# An antibody Fv against a DUF5615 domain-containing protein

Our target is a DUF5615 domain-containing protein from Cytophagia.

Target sequence: MKLLLDENVDVRFKFRFENTIHEVFTVRDMEWNGIKNGKLLQLAAEKGFNAFLCVDKNLPYQQNLTTLALPVIVLNVHRNVLPSLKQLLPDLLVLLNQTLKNQVYIVG

Starting Fv: VH: EVQLVESGGGLVKPGGSLKLSCAASGFTSDIVVMSWVRQTPEKRLEWVAMIYSVGGSIYYPDSVKGRFTISRDNAKNTLYLQMSSLRSEDTAMYYCARKDLSTNREYWGQGTLVTVSS VL: DIQMTQSPASQSASLGESVTITCLASQTVKYYIAWYQQKPGKSPQLLIYADDNLADGVPSRFSGSGSGTKFSFKISSLQAEDFVSYYCQQDYDDRLTFGGGTKLEIK

Every structure you will meet, and every gain, loss or tie in binding, is computed rather than measured.

## The CDR3 loops, around target R28

We begin with light-chain D94E, numbering sequentially along each chain. This variant is predicted to bind about as well as the starting design, which remains our reference. In CDR-L3, D94 forms a salt bridge with target R28. The longer glutamate instead lies near the like charge of target E31, and light-chain D91 loses its own bridge to R28, apparently at little cost.

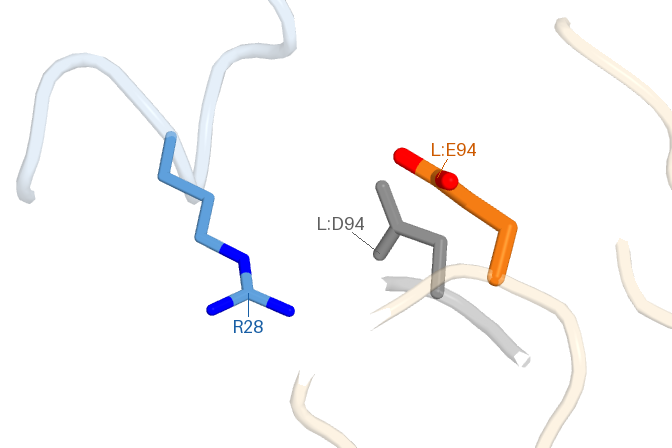
Light-chain D94E beside target R28, with the old side chain gray, the new one orange and the target blue. These views use one predicted model apiece and draw its polar contacts as dashes; a bond that most other predictions lack is treated as absent in the text.

Next come heavy-chain L101W and light-chain Y49V. Computed binding resembles that of the reference, so we keep neither. In CDR-H3, tryptophan gives up leucine's backbone hydrogen bond to target K14, but reaches target F25 and bonds to the backbone of D29. The framework valine still touches target F15. Heavy-chain N104 gains a hydrogen bond to K14, while light-chain D91 and D94 lose their bridges to R28. Gains and losses may simply cancel.

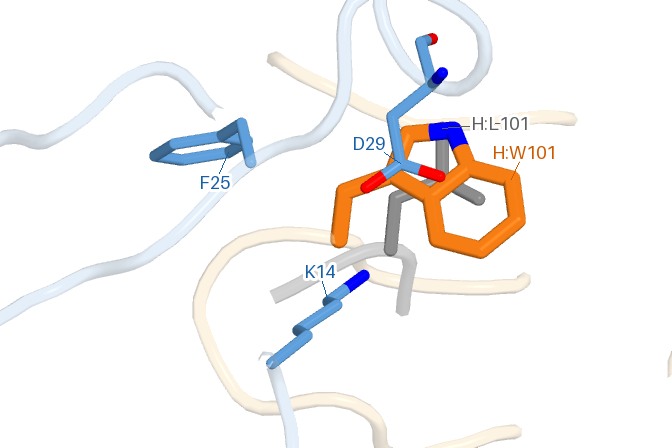
Heavy-chain L101W with target K14, F25 and D29.

When you put light-chain D93N and D94N into the binder, predicted affinity rises, and this becomes the reference. Position 93 goes from grazing target R28 to having no lasting contact, while 94 trades its salt bridge for a hydrogen bond. Elsewhere, light-chain D52 gains a bridge to target R16, and heavy-chain Y59 loses its hydrogen bond to E31. Less negative charge near target E31 may help, though we cannot credit either mutation alone.

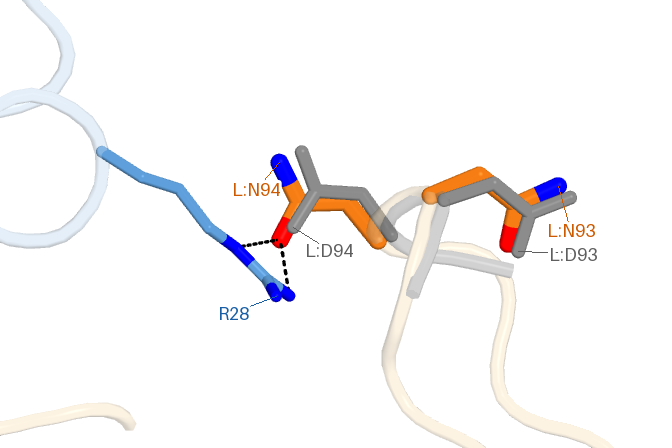
Light-chain D93N and D94N with target R28.

## CDR-L1 and target D10 to R12

Light-chain Y32Q with D91E renders the binder far less potent in the prediction. In the reference, Y32 rests against target V11 and R28, while D91 holds R28 through a salt bridge and a backbone hydrogen bond. The variant cannot be placed reliably, so we can only suspect that losing the ring, lengthening the acid, or both, disturbs the fit around that arginine.

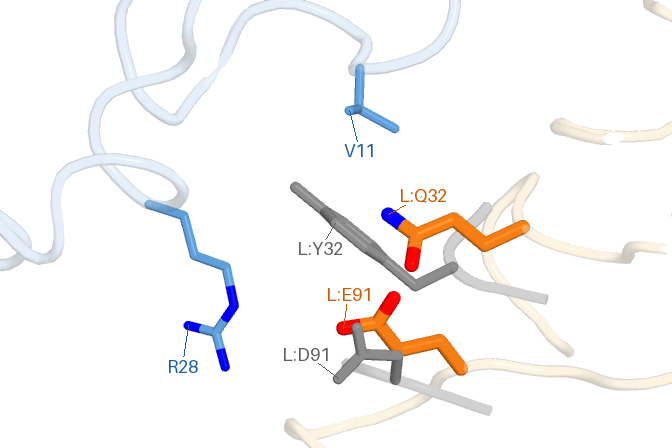
Light-chain Y32Q and D91E with target V11 and R28.

Now take light-chain Y32V and A50E. This design is predicted to be a much weaker binder than the reference, and its position on the target is uncertain. Valine is hydrophobic but lacks tyrosine's reach, and glutamate brings a charge to where the small CDR-L2 alanine meets target F15. Either could be costly.

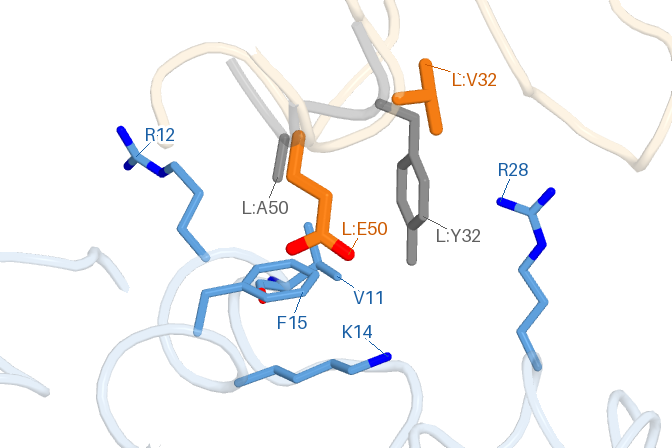
Light-chain Y32V and A50E laid onto the reference's pose, with target V11, R12, F15 and R28.

With light-chain Y31K and Y32M, modelled binding trails the reference by a wide margin. Y31 normally lies against target D10 and R12 and hydrogen-bonds to R12. We have no trustworthy structure for the variant, but flexible chains replace both rings, and lysine may be repelled by R12. Every design that replaces light-chain Y32 has fared badly, though always alongside another mutation.

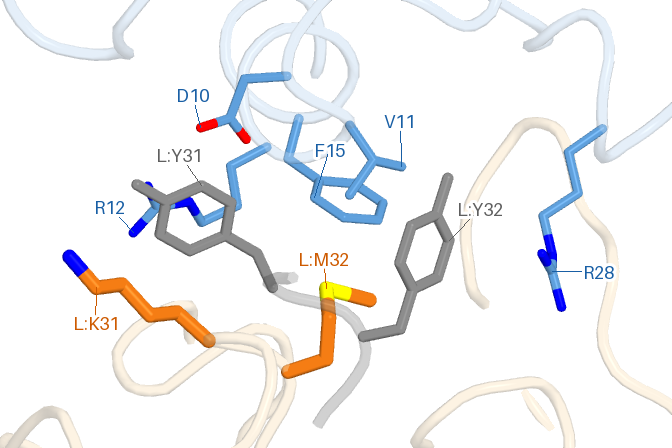
Light-chain Y31K and Y32M with target D10, V11, R12 and R28.

Put in heavy-chain S57R and light-chain Y31R, and expected affinity falls, so the reference stands. The CDR-H2 serine hydrogen-bonds to target E31, and you might think arginine would suit that acid. It may be too bulky there, or the other arginine may sit poorly beside target R12. Without a dependable pose, we cannot tell.

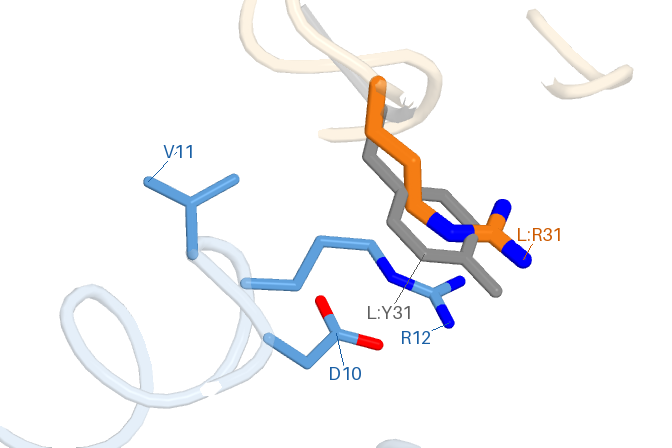
Light-chain Y31R with target D10, V11 and R12.

## The heavy-chain loops and CDR-L2

Heavy-chain S102L with light-chain Y92K leaves predicted potency about where it is, and neither is kept. Leucine retains serine's contact with target F25 and extends along the strand to E23. Position 92, previously just brushing target R28, makes a backbone hydrogen bond to it. Perhaps offsetting this, heavy-chain L101 leaves F25, and target R12 loses its hydrogen bond with light-chain Y31 and its bridge with D51.

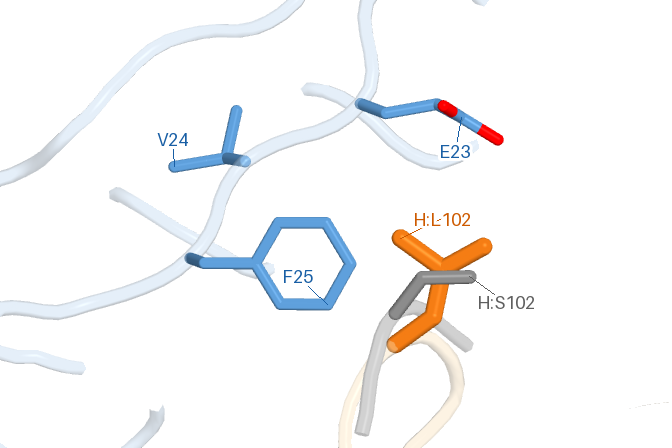
Heavy-chain S102L with target E23, V24 and F25.

As a variant of the reference, heavy-chain S57N is predicted to be about equally effective. Asparagine still hydrogen-bonds to target E31 and now packs against it, although the backbone bond goes. Heavy-chain Y59 also engages E31, while the links from light-chain D52 to target R16 and from light-chain N94 to R28 disappear. We stay with serine.

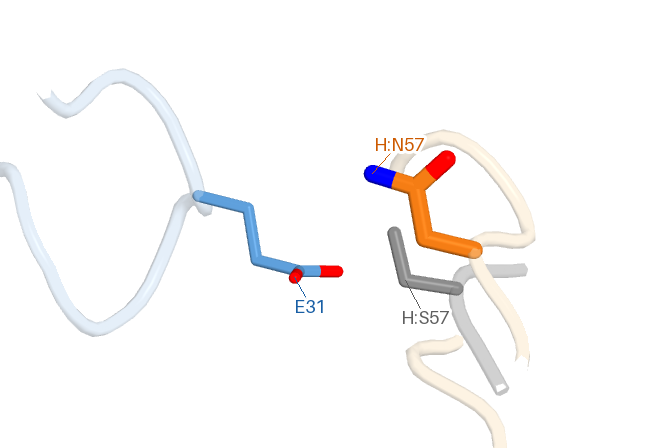
Heavy-chain S57N with target E31.

What about light-chain D52E? Its computed binding is close to that of the reference, which we retain. The aspartate bridges to target R12 and R16, whereas glutamate finds no stable partner here. Light-chain Y31 shifts from target D10 and R12 to V11 and R28, and heavy-chain V54 gains a backbone hydrogen bond to E31. Those rearrangements may compensate.

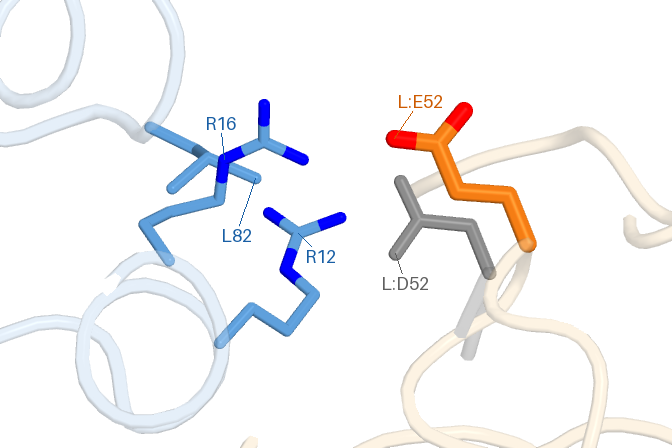
Light-chain D52E with target R12, R16 and L82.

When you introduce heavy-chain S57D and L101H, predicted affinity drops sharply, and no reliable binding geometry emerges. Aspartate puts a negative charge where serine bonds to target E31, inviting repulsion. Histidine puts a polar ring where leucine lies against target F25 and D29. Both explanations are plausible, and this design cannot separate them.

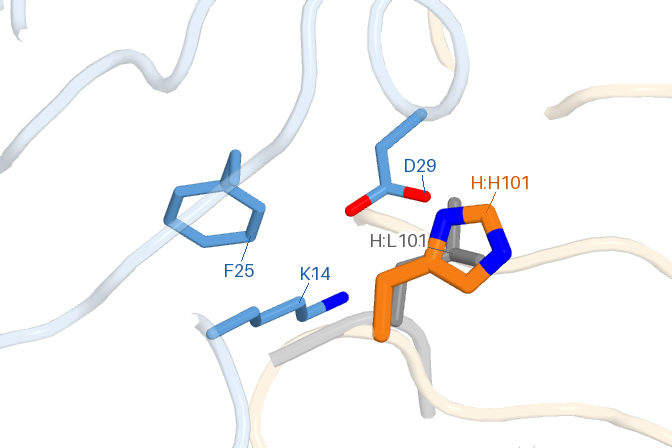
Heavy-chain L101H with target K14, F25 and D29.

Heavy-chain S102K, on its own, makes the binder more potent in the prediction, and we carry it forward. Lysine keeps the contact with target F25, lies against E23 and forms a salt bridge with it. Recall that leucine reaches the same residues, in a paired design, with no net gain. That suggests the positive tip is what matters.

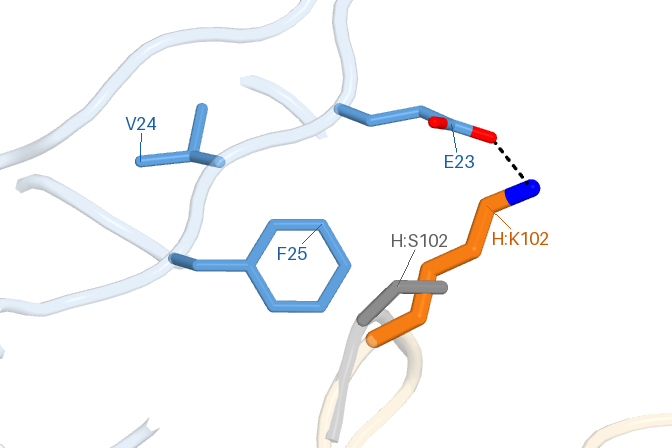
Heavy-chain S102K with target E23, V24 and F25.

To that reference we add heavy-chain V32Y and G55L. The result is predicted to be a far stronger binder and becomes the reference in turn. Position 32, in CDR-H1, has no persistent target contact before or after, though neighbouring I31 now reaches target M30. In CDR-H2, L55 preserves glycine's backbone hydrogen bond to target E31 and adds packing against it. The gain could come from that packing, from tyrosine reshaping CDR-H1, or from both.

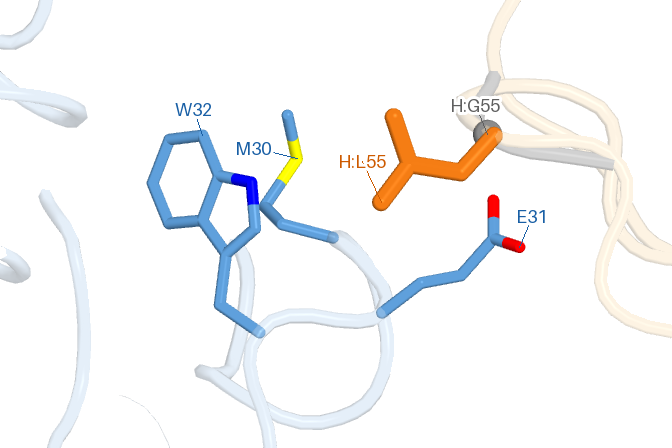
Heavy-chain G55L with target M30, E31 and W32.

Modelled binding by the heavy-chain V33T variant resembles that of the reference. Neither valine nor the similarly shaped threonine steadily touches the target, so the new hydroxyl seems to have nothing to offer. Valine stays.

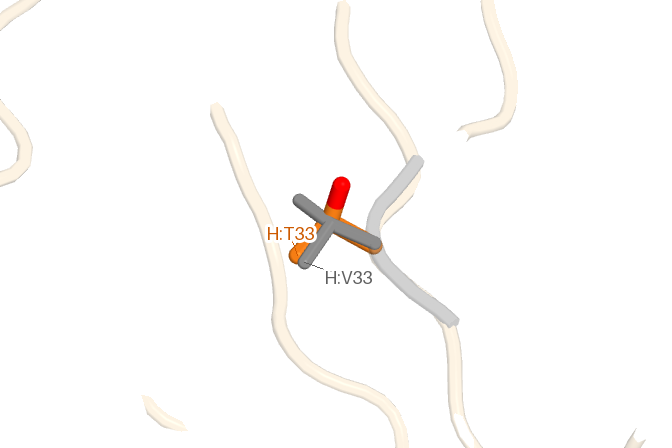
Heavy-chain V33T, with no target residue near enough to draw.

Now combine heavy-chain S57N and light-chain D52E, and predicted affinity holds, leaving the reference unchanged. This time asparagine preserves all of serine's interactions with target E31, and glutamate keeps the bridges to R12 and R16 while adding packing on R12. Notice that the contacts differ from those of the single mutations, yet the outcome is the same.

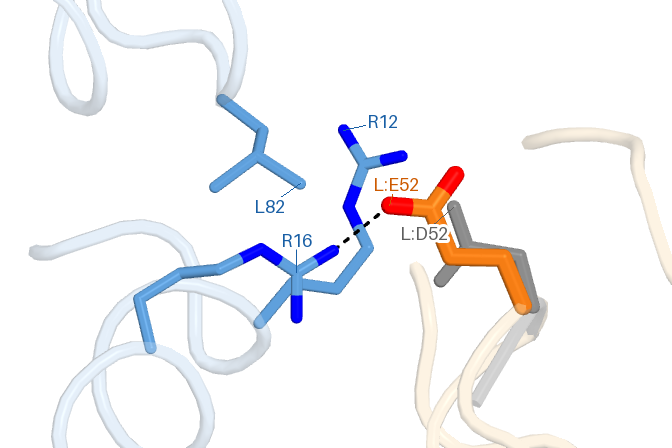
Light-chain D52E, in the paired design, with target R12, R16 and L82.

## The helix at target F15 and E18

Heavy-chain N104V with light-chain Y49F renders the binder less potent by prediction, and we keep neither. Both positions still touch target F15. But phenylalanine lacks the hydroxyl that bonds to target E18, and light-chain D52 loses its bridge to R16. Lost polar contacts may contribute, although earlier designs tolerate both Y49V and the loss of that bridge, so N104V could matter as well.

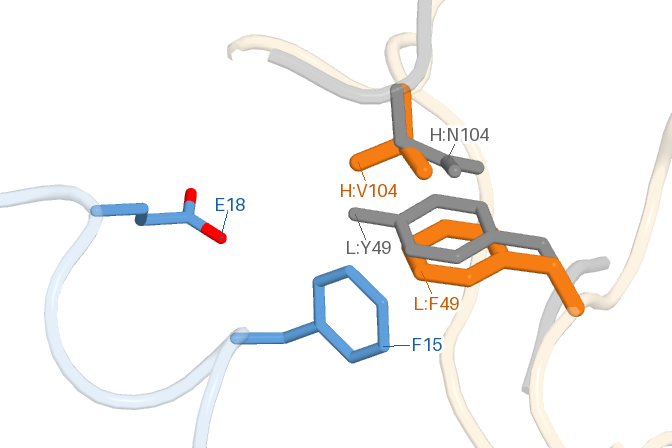
Light-chain Y49F and heavy-chain N104V with target F15 and E18.

## The whole interface

The best design overall carries light-chain D93N and D94N with heavy-chain V32Y, G55L and S102K. It is predicted to bind far better than the start, with a confidently modelled interface.

Its sequence: VH: EVQLVESGGGLVKPGGSLKLSCAASGFTSDIYVMSWVRQTPEKRLEWVAMIYSVLGSIYYPDSVKGRFTISRDNAKNTLYLQMSSLRSEDTAMYYCARKDLKTNREYWGQGTLVTVSS VL: DIQMTQSPASQSASLGESVTITCLASQTVKYYIAWYQQKPGKSPQLLIYADDNLADGVPSRFSGSGSGTKFSFKISSLQAEDFVSYYCQQDYNNRLTFGGGTKLEIK

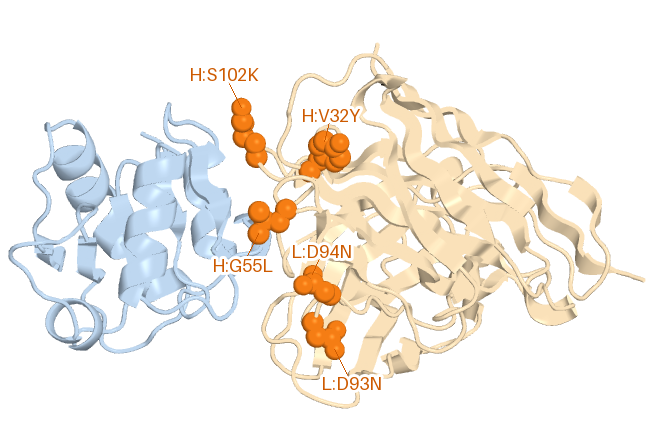
The final complex, with the target pale blue, the binder pale orange and side chains that differ from the start as orange spheres.

So what does this target want? On the light chain, the predictions favor tyrosines at 31 and 32 against target D10, V11, R12 and R28, with acids at 51, 52 and 91 facing the target's arginines. At 93 and 94, they prefer a pair of neutral amides. Around target F15, they favor keeping light-chain Y49 and A50 together with heavy-chain N104.

On the heavy chain, they favor a hydrophobic residue at 101 near target D29, lysine at 102 to pair with E23, and tyrosine at 32 together with leucine at 55. Target E31 is held by CDR-H2 backbone hydrogen bonds and a small, neutral, polar side chain at 57.

What to avoid is less certain, because every predicted loss comes from paired mutations. Still, the predictions argue against replacing the CDR-L1 tyrosines, putting either charge at heavy-chain 57 or an acid at light-chain 50, and stripping the polar groups from the residues around target F15.